# Designing a minibinder for a bacterial NlpE C-terminal OB domain-containing protein

Target sequence: MKQGLWLVAAITAVGCLEESSRDLDPSSSIEAAERIPTLSGGIVQGILVMGPEVRTFKPCAENTELWAVPVKSILDAYGALTSEPYQPLFVEADSEYEEASRSGPSARYPGQVRLVNLLRAEPVGEGLGCEDSLLGVAYRASGHDPFWHVRVLSDRITLATPEIPSTIFSEAPPMPIDNGWRFEGESDGPETVRLRLELIRASCVDSVSGSLYTWTASLDVGGVVRIGCAWEGALALDRDTGSTSLRTAS

Starting binder: NMSPAEKEAVLKAMDFVLWRILYSIMRIELGDDPDSDDSQEILARLRRAFDELMAEYKELRDQ

Backbone model:
């Protein structure tokens, strides 16, 4: 049925396809369903693909595709960062696992994932995407001209530049600031170099890749200030106690 | 009769238009006031356009 295919491809919520509640999809792959999502705390990282008949999310490090149910901010990110249907987009977002519908397009998948809050989106090949390890990281920040990349760990801050691939700074206790964080550290060596990193919760667009982030970054190293974007790692910082924990869906 | 290259080009153009229609539908459905009379009228028109073009797309693809 030509109208049925449109409804299968376009609108799961319109009701042109009869939905019924079911506990399992036809494949009955309980192990696959139990590994969705694969990230700690309900945060997922993966590849979103959308088109007239395709709406899929493939979590990083998984071979399983899920039917994707994006909220508007994630739909808007896909529209802004792709030029054609079916182009892949790296997405990190809060998620909710849902059982696949018994009928309609999601029924062909072992499950579906609702993508509820965008944390970052990157055109494939323009950032680290799935290769970016966030384990043990509270925040990452980066910028350009020249390229710089900072990682805030539980006990240190690392800085990478084209000239120096890794400088380690001892980390003072993080300081909460209005709508953000301040991190400070000092390097070892014959002369101490001081680092200050200030992160503010705000939309940030990488000027080179167009990638979208939820933090801005201001980095001061030895009096030289650089601007960039930042994003959260898997360690959340408690604003009241300074304790760290695994980041959970918000 | 279309050549294989012409058929592929037409199908790709239809894919692009279908996606733009679907994208517009989804933005209204996920927007601030999807149930308003104005939104529902626009959605009805977009859904008809999508269904009609999807039918033509599938007919061409299956030739």
């Amino acid at each position: 049925m030509k109208q049925g295919l449109w409804l299968v491809a376009a609108i799961t919520a319109v009701g042109c396809l009869e939905e019924s509640s079911r506990d399992l999809d036809p494949s009955s792959s309980i192990e696959a369903a139990e590994r969705i999502p694969t990230l700690s705390g309900g945060i997922v990282q993966g590849i979103l693909v959308m088109g007239p008949e395709v709406r899929t999310f493939k979590p990083c490090a998984e071979n399983t595709e899920l039917w994707a149910v994006p909220v508007k901010s994630i739909l808007d990110a896909y529209g802004a960062l792709t030029s054609e249907p079916y182009q892949p987009l790296f997405v990190e977002a809060d998620s909710e696992y849902e059982e696949a519908s018994r009928s309609g397009p999601s029924a062909r998948y072992p499950g579906q994932v609702r993508l509820v809050n965008l944390l970052r989106a990157e055109p494939v090949g323009e950032g680290l995407g799935c290769e970016d390890s966030l384990l043990g990281v509270a925040y990452r920040a980066s910028g350009h001209d020249p390229f710089w990349h900072v990682r805030v760990l539980s006990d240190r801050i690392t800085l990478a530049t084209p000239e120096i691939p890794s400088t380690i700074f001892s980390e003072a206790p993080p300081m909460p600031i209005d709508n953000g964080w301040r991190f400070e550290g000092e390097s070892d060596g014959p002369e101490t170099v001081r680092l200050r990193l200030e992160l503010i919760r705000a939309s940030c667009v990488d000027s080179v890749s167009g990638s979208l982030y939820t933090w801005t970054a201001s980095l001061d190293v030895g009096g030289v200030v650089r601007i960039g974007c930042a994003w959260e790692g898997a360690l959340a910082l408690d604003r009241d106690t300074g304790s760290t924990s695994l980041r959970t869906a918000s | 009769n279309m050549s294989p290259a012409e058929k592929e080009a037409v199908l790709k153009a239809m894919d692009f238009v279908l996606w733009r229609i679907l994208y517009s539908i989804m933005r209204i459905e996920l927007g601030d006031d999807p149930d308003s009379d104005d939104s529902q009228e626009i959605l009805a028109r977009l859904r008809r356009a999508f269904d009609e073009l999807m039918a033509e797309y599938k007919e061409l693809r299956d030739q």

All structures here are modeled, so every effect on binding is a prediction, not a measurement.

## The end of helix 1 and the face of helix 2

Problem: Binder Leu30 rests against target Val71 and Lys72, while Glu59 has no steady partner. What do L30G and E59Q do?

Solution: Predicted affinity decreases sharply, and the binder cannot be placed reliably. Glycine removes a hydrophobic contact and may loosen the helix.

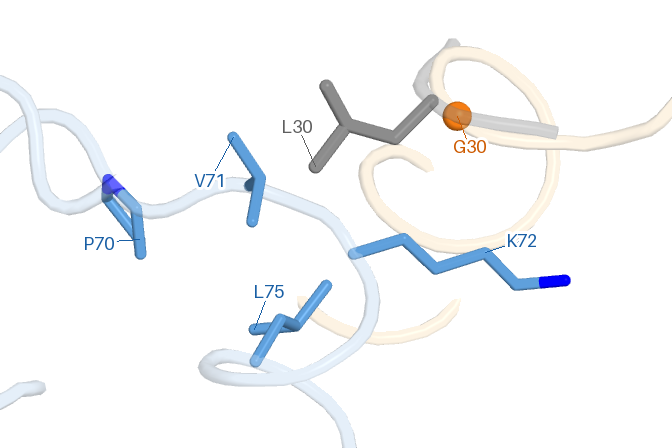
L30G near target Val71 and Lys72, with the old side chain gray, the new one orange and target residues blue. The close-ups each come from a single predicted structure, whose polar contacts are dashed; the text counts only contacts that most of the models share.

Problem: The next mutant combines L30Y, F50K and D51Q. Besides Leu30, it replaces Phe50, which grazes target Pro52, and Asp51, which meets target Gln3. How does it fare?

Solution: Predicted affinity decreases steeply, with no dependable pose. Lysine may be a poor substitute for a ring that could support the binder's core.

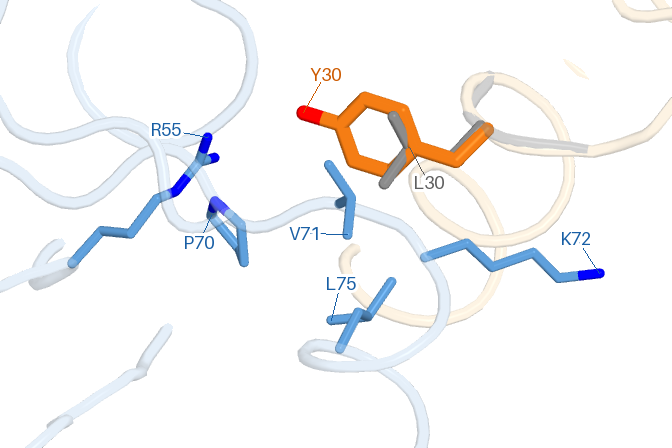
L30Y near target Arg55, Val71 and Lys72.

Problem: Neither Ser39 nor Ile42 in helix 2 steadily touches the target. Do S39N and I42R matter?

Solution: They bring a large decrease in predicted affinity. The new residues find no steady partners, but the binder shifts and its Arg27 leaves target Leu75. Perhaps arginine at 42 disturbs packing between the helices.

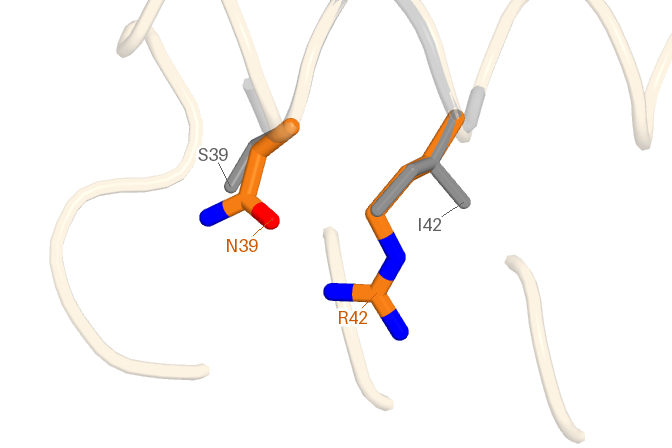
S39N and I42R, with no target residue close enough to draw.

Problem: Binder Arg61 forms a salt bridge with target Glu53, and Glu59 is free of the target. What follows from E59I and R61N?

Solution: Predicted affinity decreases greatly, and the pose becomes uncertain. Asparagine cannot keep the charge pair, though isoleucine may share the blame.

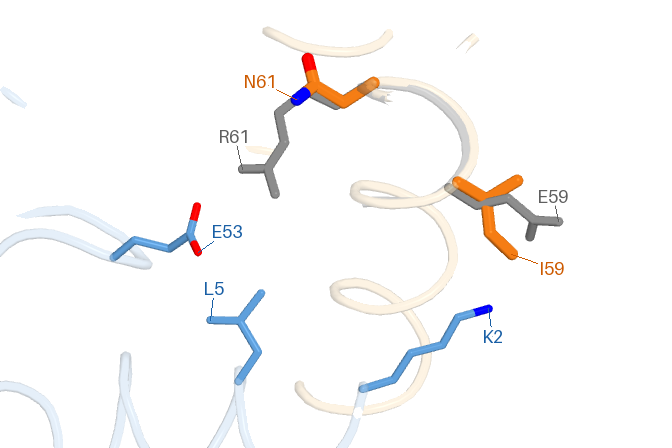
R61N and E59I with target Lys2, Leu5 and Glu53.

## Around the target's Pro52 and Pro85 loops

Problem: Binder Leu22 lies on target Pro52, Ala55 has no steady contact, and Arg61 pairs with target Glu53. What about L22I, A55S and R61H?

Solution: No reliable complex emerges, and predicted affinity decreases sharply. Isoleucine and serine both favor helices less than the residues they replace, and histidine is mostly uncharged. Any of these could contribute.

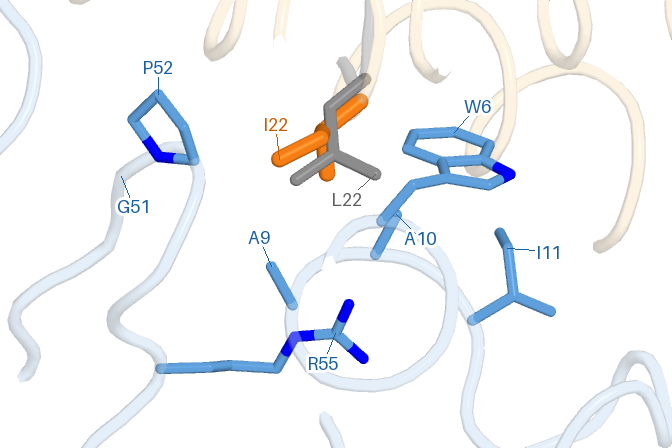
L22I near target Gly51, Pro52 and Arg55.

Problem: Binder Phe16 brushes target Ser83 and Pro85, while Arg45 has no steady partner. Where do F16N and R45E lead?

Solution: Predicted affinity increases, and this mutant becomes the current lead. The pose shifts, with Asn16 lightly touching target Glu84 and Pro85 and Glu45 still unengaged. A polar residue may suit this exposed edge, but the contacts do not explain the gain or assign it to either edit.

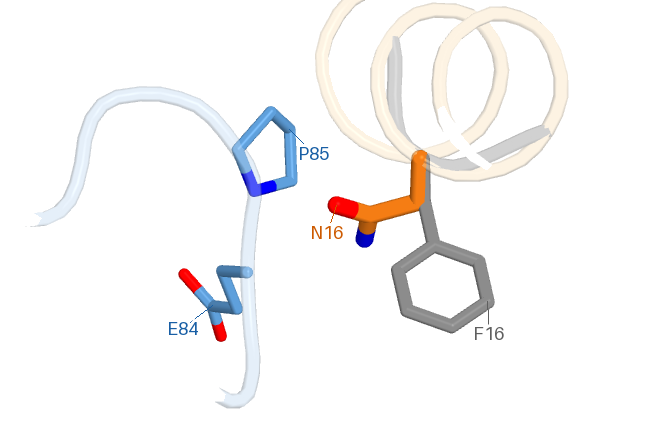
F16N beside target Glu84 and Pro85.

Problem: Binder Asp15 lies against target Tyr86 and hydrogen-bonds to it, Leu22 covers target Pro52, and Val10 has no steady contact. What do V10A, D15L and L22K do?

Solution: Predicted affinity increases, so the current lead takes on all three edits. Leu15 only skims target Pro52, Pro85 and Tyr86. Lys22 keeps the Pro52 contact, probably through its hydrocarbon stem, which, like leucine and unlike isoleucine, is unbranched near the backbone.

As the pose shifts, binder Tyr23 gains a hydrogen bond to target Asp76, and Arg61 loses its salt bridge. That bridge therefore looks dispensable, although no single edit can be credited with the gain.

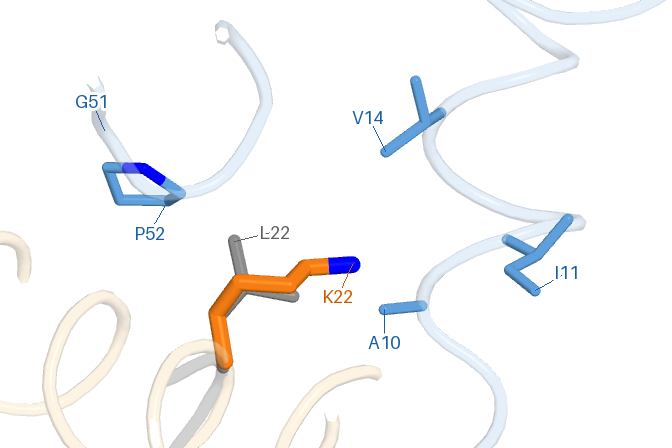
L22K near target Gly51 and Pro52.

## Facing the target's Lys72 to Gly79 helix

Problem: Binder Tyr23 lies on target Leu75 and Gly79 and bonds to Asp76. Leu30 now meets target Lys72 and Leu75, and Asp51 grazes target Leu7. What is the effect of Y23I, L30N and D51I?

Solution: The decrease in predicted affinity is large, and the binder's placement is doubtful. Losing tyrosine's ring and hydroxyl along with leucine's nonpolar surface probably weakens the grip on this helix.

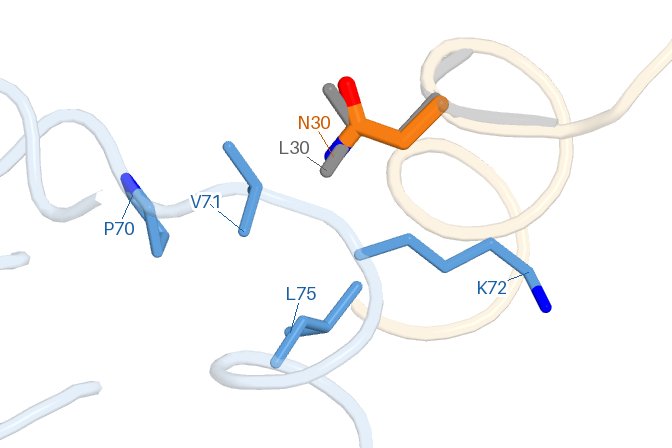
L30N near target Lys72 and Leu75.

Problem: L30Y, E45R and L46F replace that same leucine and two helix 2 residues without steady target contacts. How does this compare with the current lead?

Solution: Predicted affinity decreases, and the lead stays. Tyr30 hydrogen-bonds to target Arg55 and touches Lys72, but no longer Leu75, while Arg45 and Phe46 remain unengaged. The pose shifts and binder Tyr23 loses its bond to target Asp76. The new bond may not repay those losses, and reversing R45E could also cost something.

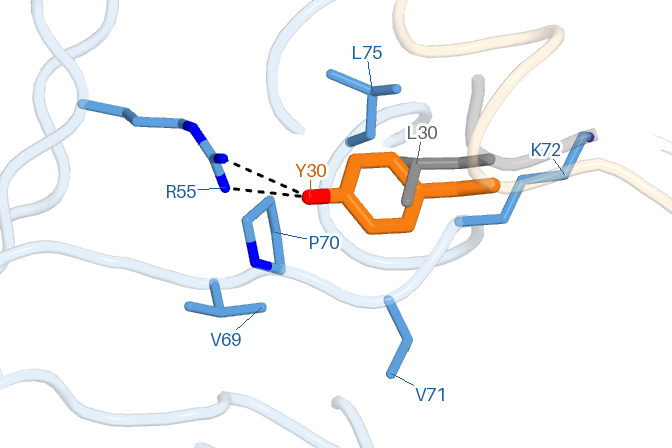
L30Y near target Arg55, Lys72 and Leu75.

## The interface rim and the helices behind it

Problem: Binder Ser24, Ile25 and Arg47 have no steady target contacts. What happens with S24N, I25Q and R47L?

Solution: Predicted affinity decreases greatly, with no trustworthy pose. Target contacts offer no explanation, but Ile25 may help hold the binder's helices together.

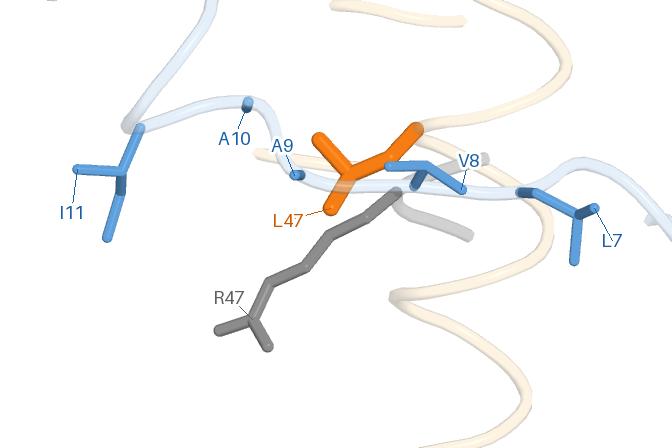
R47L near target Leu7 through Ile11.

Problem: Binder Leu15 skims target Pro52, Pro85 and Tyr86, Gly31 brushes target Lys72, and Leu53 has no steady partner. What do L15F, G31I and L53I bring?

Solution: The model cannot settle on a pose, and predicted affinity decreases steeply. The loop after helix 1 may need glycine's flexibility, or phenylalanine may crowd position 15.

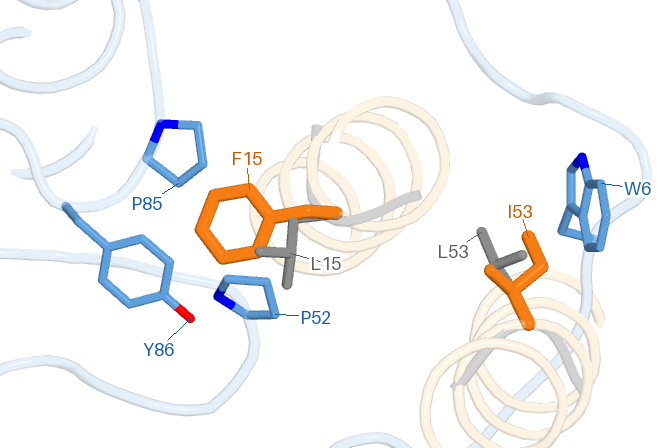
L15F and L53I with target Pro52, Pro85 and Tyr86.

Problem: Binder Asn16 grazes target Glu84 and Pro85, Glu45 is unengaged, and Met54 rests on target Glu53. How do N16F, E45V and M54K fare?

Solution: Predicted affinity decreases sharply. Lysine might be expected to pair with the glutamate, but no reliable pose shows this. The mutant also replaces both residues from the first gain, so the cause is unresolved.

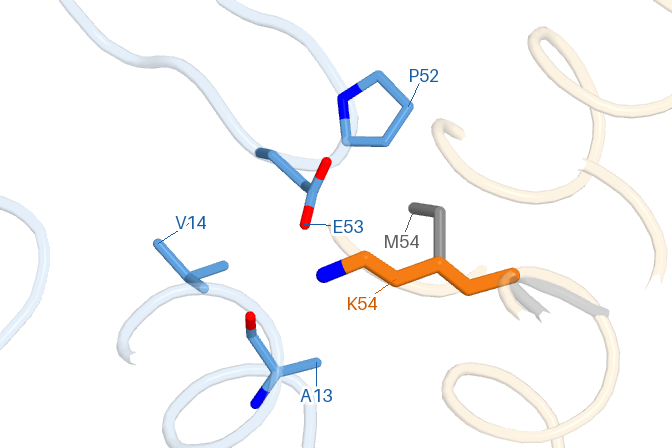
M54K near target Pro52 and Glu53.

Problem: I28V, E45P and R47N all replace binder residues that lack steady target partners. What is the result?

Solution: A large decrease in predicted affinity follows, with an uncertain pose. Proline is the likeliest cause, since it lacks the backbone hydrogen needed within a helix.

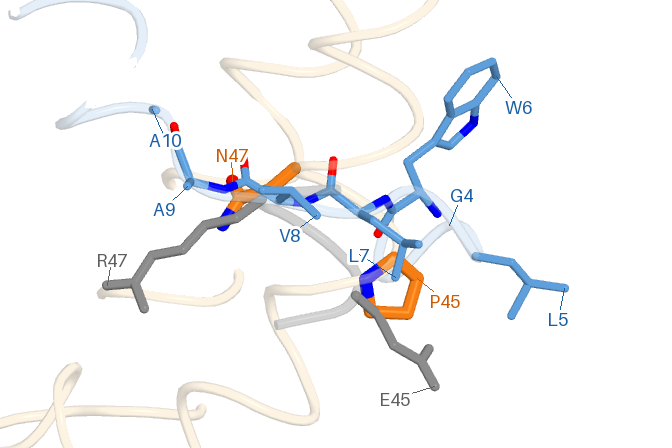
R47N and E45P near target Gly4 through Ala10.

## The Met50 patch and helix 2

Problem: Binder Met26 nestles against target Met50, Arg55 and Leu75, while Glu45 has no steady contact. What comes of M26R and E45D?

Solution: Predicted affinity decreases greatly, and no convincing complex forms. Arginine would bring a charge into a largely nonpolar patch, beside the target's own positive Arg55. Aspartate may also weaken helix 2.

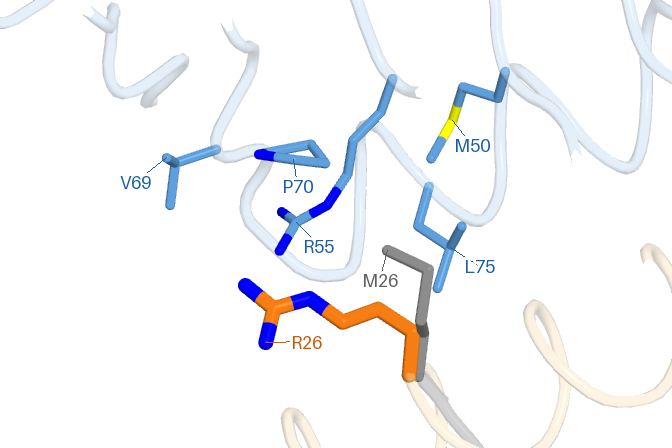
M26R near target Met50, Arg55 and Leu75.

Problem: Binder Ala44 and Glu45 have no steady partners, and Lys58 just reaches target Glu53. What do A44I, E45R and K58P do?

Solution: Again the pose is unreliable, and predicted affinity decreases steeply. Proline probably disrupts helix 2, though the other edits may contribute.

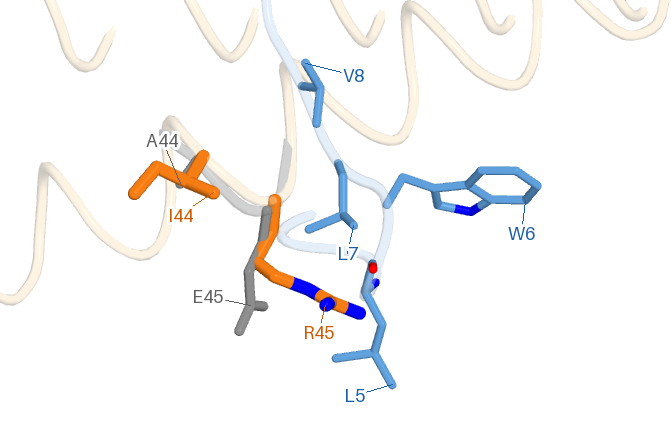
E45R and A44I near target Leu5 through Val8.

Problem: Binder Phe50 now rests on target Pro52, while Leu46 and Ala49 make no steady contact. What about L46K, A49R and F50Q?

Solution: Predicted affinity decreases sharply, leaving no dependable pose. Three nonpolar side chains become polar or charged, which likely harms both the binder's core and its Pro52 contact.

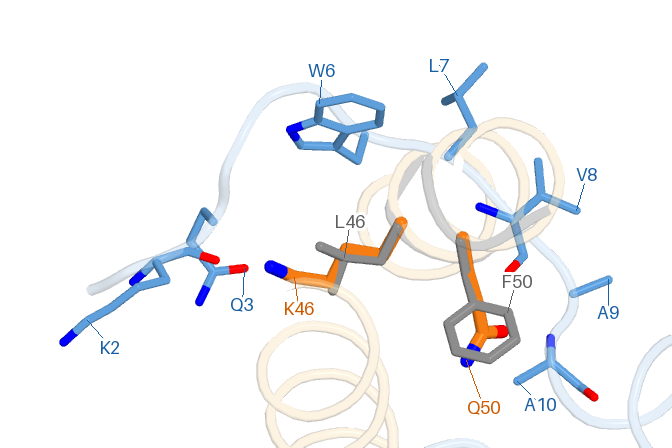
F50Q and L46K near target Trp6 through Ala10.

## What the target asks of a binder

The best design carries V10A, D15L, F16N, L22K and R45E. Its modeled interface is confident, and its predicted affinity is far above that of the starting binder.

Final binder: NMSPAEKEAALKAMLNVLWRIKYSIMRIELGDDPDSDDSQEILAELRRAFDELMAEYKELRDQ

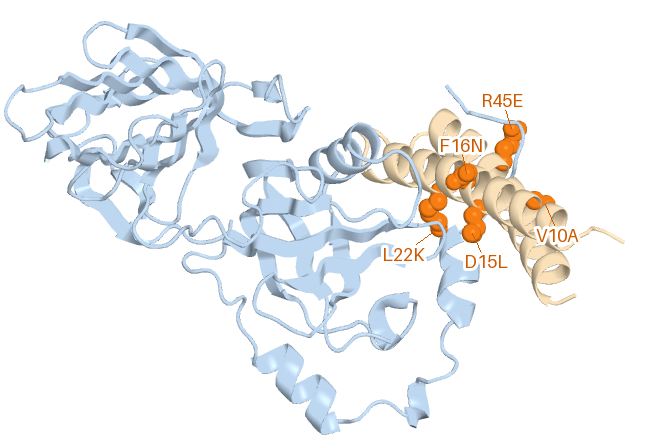
The final complex, with the target pale blue, the binder pale orange and side chains that differ from the start as orange spheres.

The predictions favor a largely nonpolar face on helix 1. Binder Trp19, never edited, spans target Met50, Gly51, Pro52, Tyr78 and Pro85. Binder Leu18, Phe50 and the side chain of Lys22 also meet Pro52, suggesting a need for hydrocarbon surface there. Against the target helix around Leu75, the favored binder residues are aromatic Tyr23, flexible and uncharged Met26, and aliphatic Leu30.

Polar contacts complete the modeled interface. Binder Tyr23 and Arg27 both engage target Asp76, although Arg27 also sits near the like charge of target Lys72. Binder Lys12 pairs with target Glu84, and Met54 rests on target Glu53. The predictions favor keeping Leu15, Asn16 and Glu45, but only as parts of combined edits.

They weigh against a charge at 26, replacing Leu30, polar residues at 50, prolines in helix 2, and charged or polar replacements for likely core residues. Because every mutant carries several edits, each of these cautions is an inference.